Designing a minibinder against a FecR domain protein

A protein surface built from β-strands poses a mixed chemical problem. It presents nonpolar side chains, charged ones and backbone groups close together, and a partner must replace the water around each with something suitable. Here the surface belongs to a FecR domain-containing protein from Alphaproteobacteria, and the partner is a 64-residue minibinder with two helices joined by a long loop. Every effect described rests on a computed assessment of a predicted complex, so neither structures nor outcomes are measured.

Target sequence: MFKKFCLASAMIIVGIVASTAQSLAANPDVGSVTRLENDASIIRAGSEIPLEIGAAIKENDEITSGKDARVEITFTDGTTLRIGENARIGIDEFLYDPDNNVGNAIIGALQGPFRFITGKIGELKNKRIEVKSSLATIGIRGTDFWGGPSQGTYGVFLFEGTIVVFNAQGGRIVSVPGTGVDVDGADKAPAAAEAWGSARAEAALATVTFR

Starting binder sequence: MLNDKEISKILDKIFDFVEKISKEKGKPFSGDFFGFEDKEFNEEDKKEYEEIKKEMKELFKEFK

In silico complex, binder last:
Amino acid sequence: MFKKFCLASAMIIVGIVASTAQSLAANPDVGSVTRLENDASIIRAGSEIPLEIGAAIKENDEITSGKDARVEITFTDGTTLRIGENARIGIDEFLYDPDNNVGNAIIGALQGPFRFITGKIGELKNKRIEVKSSLATIGIRGTDFWGGPSQGTYGVFLFEGTIVVFNAQGGRIVSVPGTGVDVDGADKAPAAAEAWGSARAEAALATVTFR
Amino acid sequence: MLNDKEISKILDKIFDFVEKISKEKGKPFSGDFFGFEDKEFNEEDKKEYEEIKKEMKELFKEFK
Repeated sequence: MFKKFCLASAMIIVGIVASTAQSLAANPDVGSVTRLENDASIIRAGSEIPLEIGAAIKENDEITSGKDARVEITFTDGTTLRIGENARIGIDEFLYDPDNNVGNAIIGALQGPFRFITGKIGELKNKRIEVKSSLATIGIRGTDFWGGPSQGTYGVFLFEGTIVVFNAQGGRIVSVPGTGVDVDGADKAPAAAEAWGSARAEAALATVTFR
Repeated sequence: MLNDKEISKILDKIFDFVEKISKEKGKPFSGDFFGFEDKEFNEEDKKEYEEIKKEMKELFKEFK
């Protein structure tokens, strides 16, 4: 039943170092840091590099953020990823090739809150847009949504569009703005989508709002 | 570990189905893959939904 995250954790540490080194040798820019509050870094090729506004983002970068941090990454297609405090977010794949009508975006939401707003990649005919956490995968087709810790569990909240939230135990189609799902564990199906009360929705939004 | 390409293909079918149903009904469609029953489905749409559901169950069973 369990995904092999324990093996992945050990291999991620070693694999991040090795994978990051190989990726930096061949990687074009896929985006840049367009907004930044407080401390955040890129882990790239085994090195931790402090973030600055304008910093280039490449495939296989891992973004880490500290207390009270906010990071906005804007990708080449206009997709935006906002990252809150105490987060670890991997840019596993990003390809926007409108000439060939192909797009791929795979984001690893390893820890912490984030907001994903799909840009023009969502308009492509052949596309794969996913955010993957340890508890569930979020399939995306042109959406604005939030994910992260909420009320003692992991929440996925929809602002606009349609998302599919699934793991090996089940899946939910979420297409009503203002609704969200809870994922209590990788061994549990995502709960049915429910309207979040204003306090919960505002708390989630605050985690990724710039001052 | 699930096969990412197989998951992507089934997600395409799910999103296409949801878009079709939402357009037909004039409202957003929400539900789950494994136990949702929507009495607003015509017979053709219900068959398609059940096929998608079956594919998802087979995919998860195979990769557990």

Residues numbered up to 64 belong to the binder, and all those above 100 belong to the target. In the starting model, the binder's first helix lies across the target's strands, with Leu11 against Val164 and Phe166, Phe15 beside Gly139 and Ile140, and Asp4 and Asp12 paired with basic residues. The long loop runs along target Ile173, and Phe60 of the second helix reaches Phe166. Each trial edits the best design so far, called the incumbent, and is compared with it.

The first trial, L11K/V18I, underperforms the starting design in silico. In the first helix, Leu11 touches Glu130, Val164 and Phe166. Lysine forms a salt bridge with Glu130, but it leaves the two hydrophobic residues and brings a positive charge close to Arg128, while binder Asp4 loses its salt bridge to that arginine. Ile18 meets Ile173 just as valine does. The lysine is the likelier cause, since an exposed ion pair often repays little of the cost of lost nonpolar contact. Neither edit is kept.

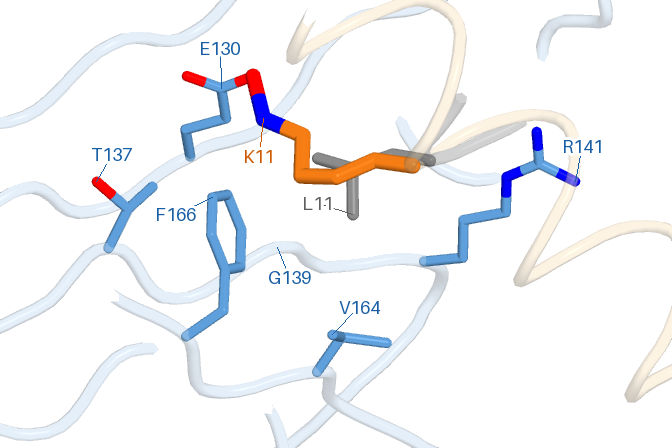
L11K is shown with target Glu130, Val164 and Phe166, with the old side chain in gray, the new one in orange and the target's residues in blue. Throughout, dashed lines are the polar contacts of just the one model drawn; only those that persist from model to model count as bonds in the text.

D4T/F29V scores about level with the incumbent. Near the start of the first helix, threonine still touches Arg128 but lacks the aspartate's salt bridges to Arg128 and Lys132. In the loop, Val29 keeps the backbone hydrogen bond to Ser175 and gives up contact with Ile173, which binder Phe36 now reaches. These salt bridges appear dispensable, or else their loss is offset. The incumbent stays.

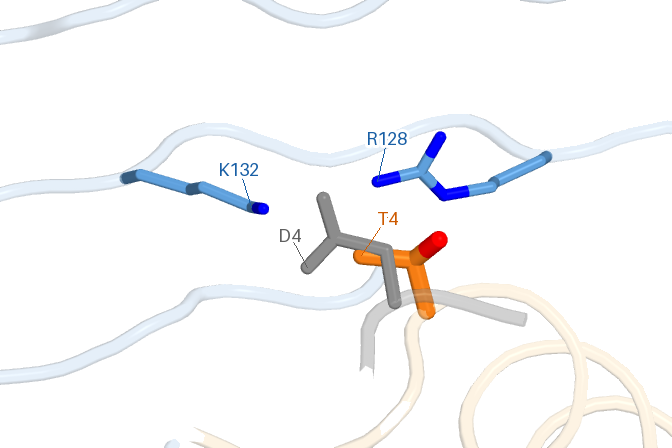
D4T is shown beside target Arg128 and Lys132.

S30R leaves predicted binding essentially unchanged and is not adopted. Ser30, in the loop, hydrogen bonds to Ser175, whereas arginine rests against Val176. The backbone hydrogen bond between neighboring Gly31 and Ile173 also disappears. In this background, the new contact may make up for the lost polar ones.

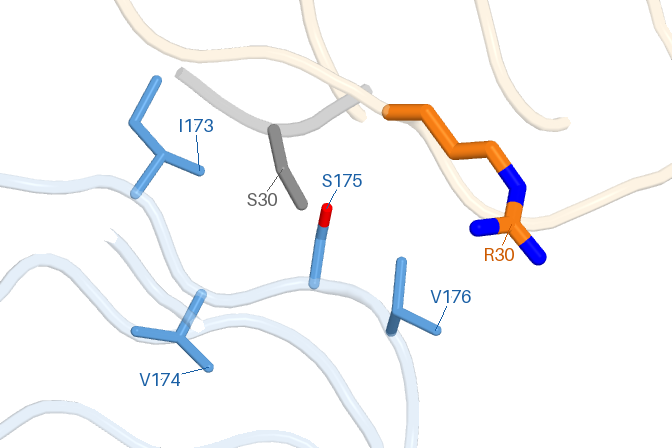
S30R is shown with the target segment from Ile173 to Val176.

The pair D4W/F60L also scores on a par with the incumbent. Tryptophan replaces the salt bridges of Asp4 with contact along Arg128, Glu130 and Lys132. In the second helix, Phe60 lies against Phe166, Asn167 and Ala168, while the smaller leucine meets Gly170, and binder Met56 now reaches Phe166. A level result could mean two neutral edits or two that cancel. The starting design remains the incumbent.

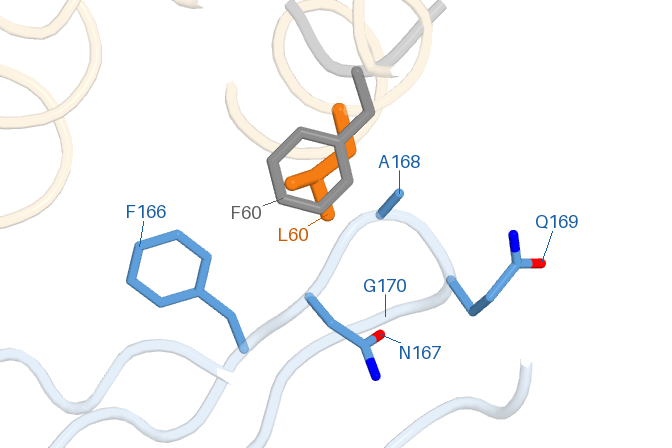
F60L is shown with the target segment from Phe166 to Gly170.

F15R/F34R is predicted to destabilize the complex severely, and the model can no longer place the binder with confidence. Phe15, in the first helix, covers a patch formed by Gly139, Ile140, Arg141, Thr162, Ile163 and Val164, and loop residue Phe34 touches Gly170. An arginine at position 15 would put a charge on a largely uncharged surface next to Arg141. That is a plausible cause, but either edit could contribute, and both are dropped.

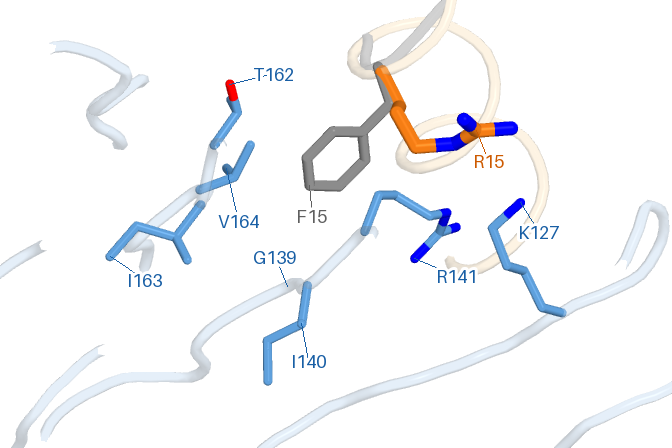
F15R is shown near target Gly139, Ile140, Arg141 and Val164, with the variant laid onto the earlier design's pose.

With F33I, the design scores much as before. Phe33, in the loop, touches Ile173. Isoleucine keeps that contact, adds Val164 and Gly171, and forms a backbone hydrogen bond with Gly171. A β-branched residue suits an extended backbone beside a strand, yet the added contacts bring no clear gain here, and the edit is set aside.

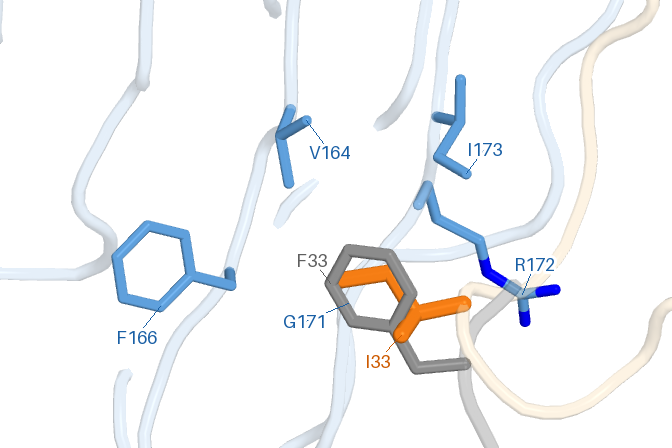
F33I is shown with target Val164, Gly171 and Ile173.

L11E/D32H scores far below the incumbent and yields no reliable binding arrangement. Glutamate would place a negative charge next to Glu130, where leucine covers Val164 and Phe166. In the loop, histidine replaces an aspartate that forms a salt bridge with Arg172. The effects cannot be separated, but charges of both signs at position 11 have now accompanied a decline, which suggests that it needs a nonpolar side chain. The pair is rejected.

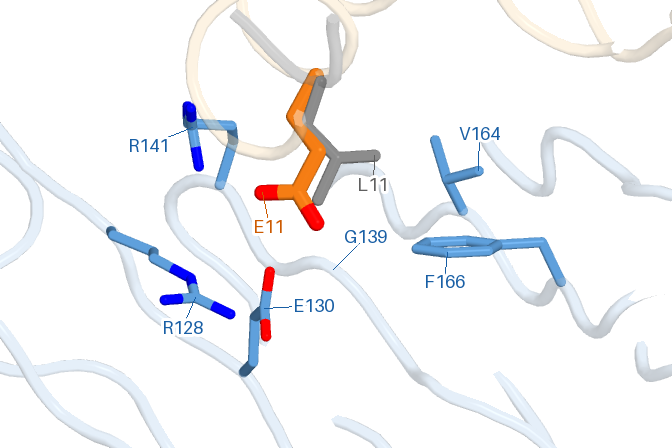
L11E is shown among target Arg128, Glu130, Val164 and Phe166.

F60L on its own outperforms the incumbent in silico. Leucine only grazes Phe166 and Asn167, where phenylalanine makes fuller contact, and binder Phe34 loses Gly170. However, Met56 again comes against Phe166, so a smaller residue at position 60 may let the second helix settle more favorably. Comparison with D4W/F60L suggests that the tryptophan cancels this benefit. The F60L design becomes the incumbent.

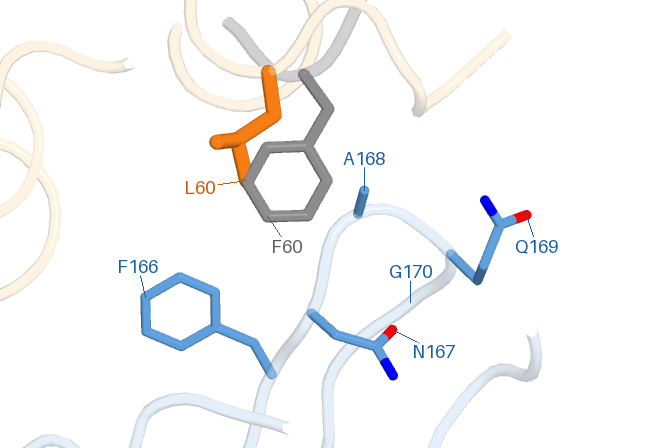
F60L is shown beside target Phe166, Asn167, Ala168 and Gly170.

The next trial, F29L/F63L, is predicted to strengthen binding. Leu29 keeps the loop's backbone hydrogen bond to Ser175. Near the C terminus, Phe63 touches only Ala168, whereas leucine reaches Phe166 and Asn167 as well. Elsewhere, Leu59 gains Phe166, Leu60 gains Gly170 and Pro28 gains Val176, although the first helix loses some contacts. A closer fit of aliphatic side chains around Phe166 is a reasonable explanation, but the credit belongs to the pair. Both edits join F60L in the incumbent.

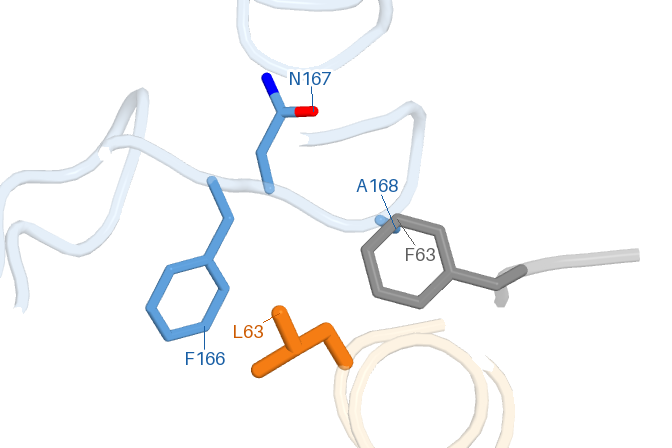
F63L is shown with target Phe166, Asn167 and Ala168, with the old binder laid onto the new pose.

F33I/F34T underperforms this incumbent by a wide margin. Ile33 preserves the backbone hydrogen bond to Gly171 and the contact with Ile173, and neither phenylalanine nor threonine at position 34 makes lasting contact with the target. Farther away, Ser30 loses its hydrogen bond to the Ile173 backbone, and Leu59 and Leu60 leave Phe166. The local contacts do not explain the decline. Phe34 may help hold the binder's own loop and helices in position. The edits are discarded.

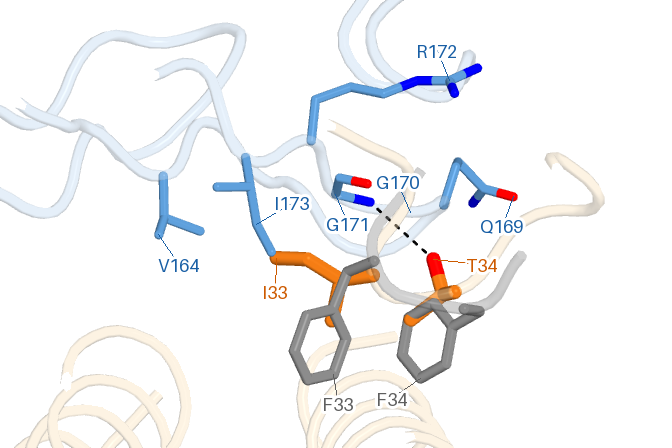
F33I/F34T is shown along the target segment from Gln169 to Ile173.

S8A makes no appreciable difference to the prediction. Serine and alanine at this position in the first helix both touch Arg128, so the hydroxyl seems to add little. Alanine generally favors a helix, but no benefit is evident here, and the incumbent is unchanged.

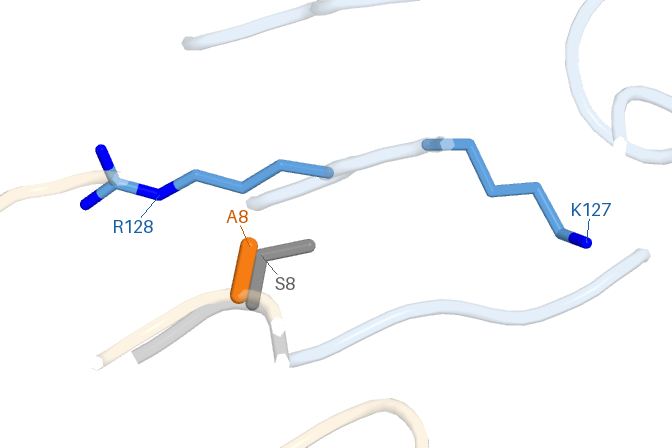
S8A is shown near target Lys127 and Arg128.

D4E/F15Y is predicted to weaken binding. Glu4 retains the salt bridge with Arg128. Tyr15 covers most of the patch that phenylalanine occupies, losing Ile163 and adding hydrogen bonds to the backbone of Gly139, Ile140 and Val164. A buried hydroxyl must give up its water, so such bonds need not be a net gain, and the longer glutamate may carry a cost of its own. The contacts do not settle the cause, and neither edit is retained.

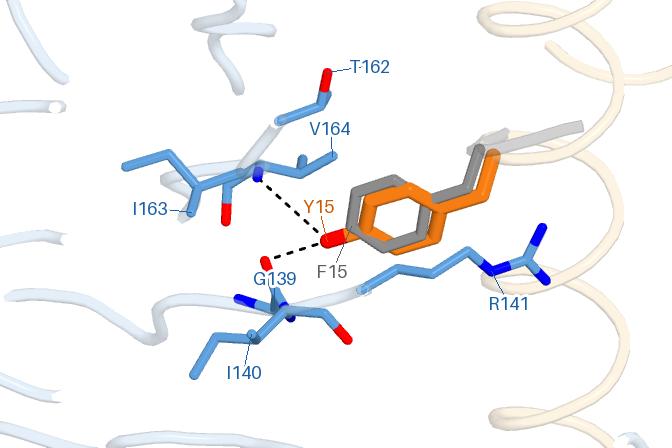
F15Y is shown with target Gly139, Ile140, Ile163 and Val164.

With S30I/L59Q, the design falls far below the incumbent. Ile30 touches Val176 but lacks the serine's hydrogen bond to the Ile173 backbone, and Gly31 loses its own bond to Ile173. In the second helix, polar Gln59 gives up the leucine's contact with Phe166. S30R disturbs the loop similarly in the starting design without a penalty, which casts some suspicion on the glutamine, although the backgrounds differ. The incumbent stands.

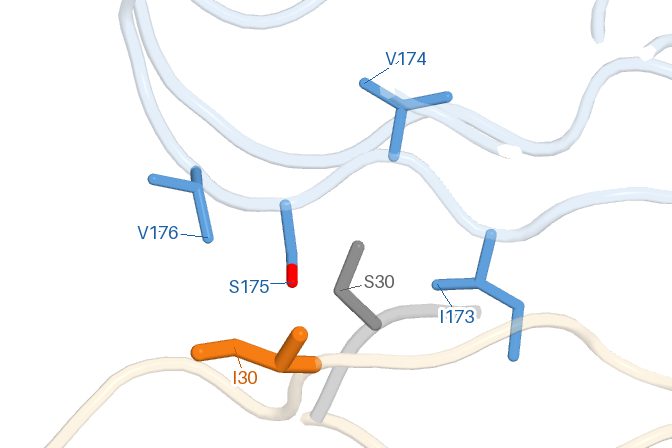
S30I is shown beside target Ile173, Ser175 and Val176.

F15K/L63S is predicted to destabilize the complex greatly, and the binder shifts on the target. Lysine still reaches Gly139, Ile140 and Arg141, but it abandons Thr162, Ile163 and Val164 and sets its charge near that of Arg141. Ser63 loses the leucine's contacts with Phe166, Asn167 and Ala168. Both edits remove nonpolar contact, and the outcome echoes the trial with arginine at position 15. Neither is carried forward.

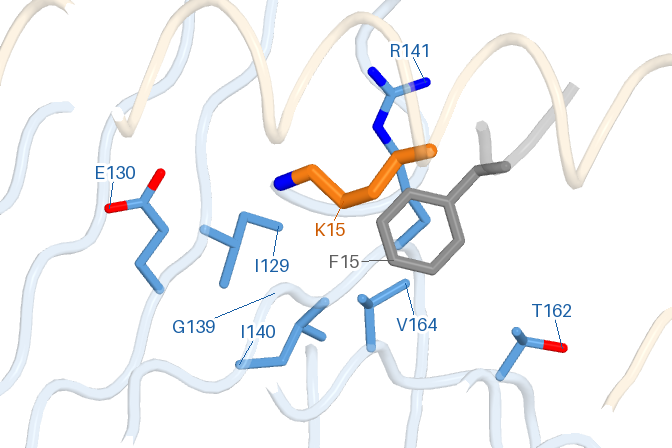
F15K is shown with target Gly139, Ile140, Arg141, Thr162 and Val164.

S8A/F33I scores above the incumbent. Ala8 stays against Arg128. Ile33 keeps the backbone hydrogen bond to Gly171 and lies along Gly171, Arg172 and Ile173, where phenylalanine lies against Ile173 alone. In the first helix, Leu11 regains Val164 and Ile14 regains Ile173. Since S8A alone is neutral in this background, the gain probably comes from the isoleucine or from the combination. The result also points to F34T as the likely liability in F33I/F34T. Both S8A and F33I enter the incumbent.

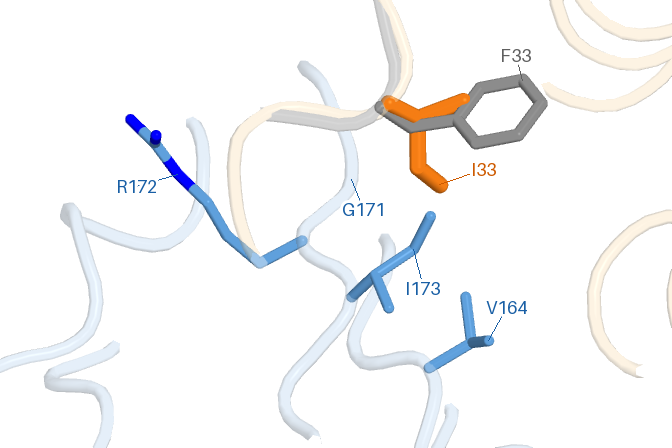
F33I is shown with target Gly171, Arg172 and Ile173.

S30R/Y49W is predicted to weaken binding sharply. Arg30 trades the serine's hydrogen bond to the Ile173 backbone for one to the Ala193 backbone. In the second helix, Tyr49 has no persistent target contact, and tryptophan only brushes Ile173. Asp32 gains a salt bridge to Arg172, but Asp16 loses one to Arg141, Leu59 leaves Phe166 and Leu63 leaves Asn167. The bulkier ring may disturb the binder's packing, or the loop may now depend more on serine. The pair is not kept.

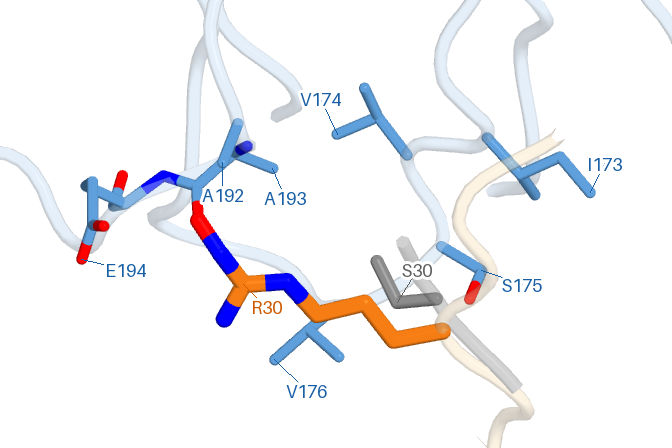
S30R is shown with target Ile173, Val176 and Ala193.

M56F scores neither clearly above nor below the incumbent. In the second helix, phenylalanine keeps the methionine's contact with Phe166 and adds Gly171, while Ile33 loses Arg172 and Leu60 loses Ala168. The position seems to accept either hydrophobic residue, with extra bulk merely redistributing contacts. Met56 stays.

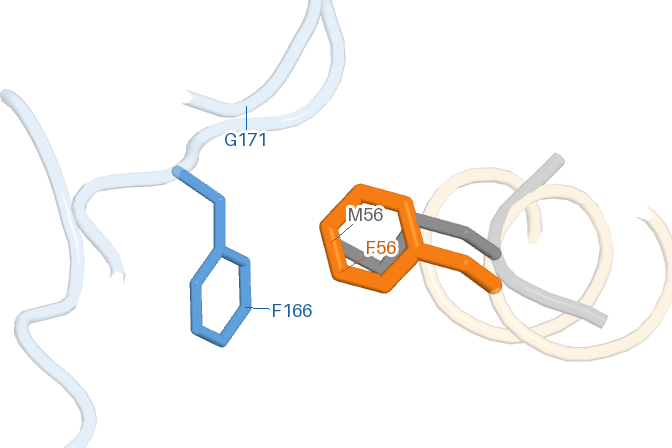
M56F is shown with target Phe166 and Gly171.

F15Y/D16E performs about as well as the incumbent in silico. Tyrosine again covers most of the phenylalanine's patch, this time hydrogen bonding to the backbone of Gly139 and Thr162. Next to it in the helix, Glu16 loses the aspartate's salt bridge with Arg141. Tyrosine can therefore be tolerated, although neither trial containing it shows an advantage from its hydrogen bonds. The edits are not adopted.

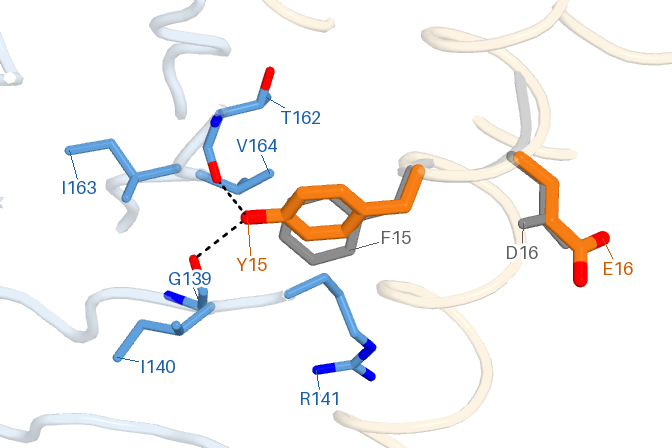
F15Y/D16E is shown with target Gly139, Arg141, Thr162 and Val164.

The best design overall carries S8A/F29L/F33I/F60L/F63L. It far outperforms the starting design in silico, and its interface is predicted with confidence.

Final binder sequence: MLNDKEIAKILDKIFDFVEKISKEKGKPLSGDIFGFEDKEFNEEDKKEYEEIKKEMKELLKELK

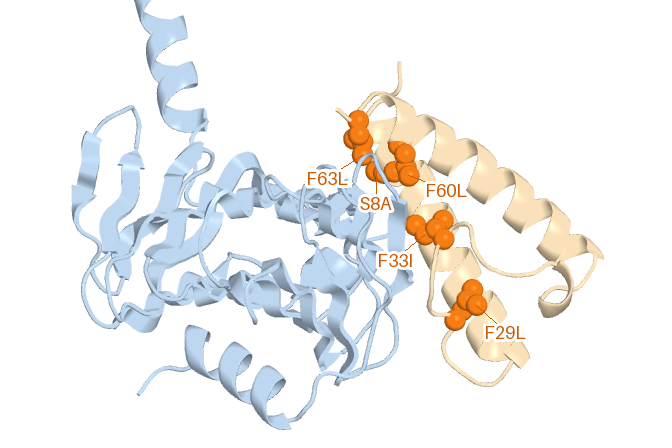
The whole final complex is shown with the target in pale blue, the binder in pale orange and the side chains that differ from the start as orange spheres.

For this target, the predictions favor nonpolar cover of the strands, with charge at the margins. In the first helix, they favor leucine at position 11 over Val164 and Phe166, and an uncharged aromatic ring, with no evident gain over phenylalanine, at position 15 on the patch beside Gly139 and Ile140. Ile14 and Val18 cover Ile173. Aspartates at positions 4, 12 and 16 complement Arg128 and Arg141, although the salt bridges from positions 4 and 16 appear negotiable. In the loop, the favored design has Leu29, Ser30, Gly31 and Ile33 hydrogen bonding along the target segment from Gly171 to Ser175. Toward the C terminus, the predictions favor a hydrophobic residue at position 56 and leucines at 59, 60 and 63 around Phe166 and the turn that follows it.

The predictions argue against charges at positions 11 and 15, polar residues at 59 and 63, and replacement of Phe34, and they suggest caution with Ser30, Asp32 and Tyr49. These warnings come from paired edits, so the blame on any one position remains an inference. An added hydrogen bond or a larger ring does not by itself improve predicted binding, and is worth considering only where it preserves the surrounding nonpolar fit.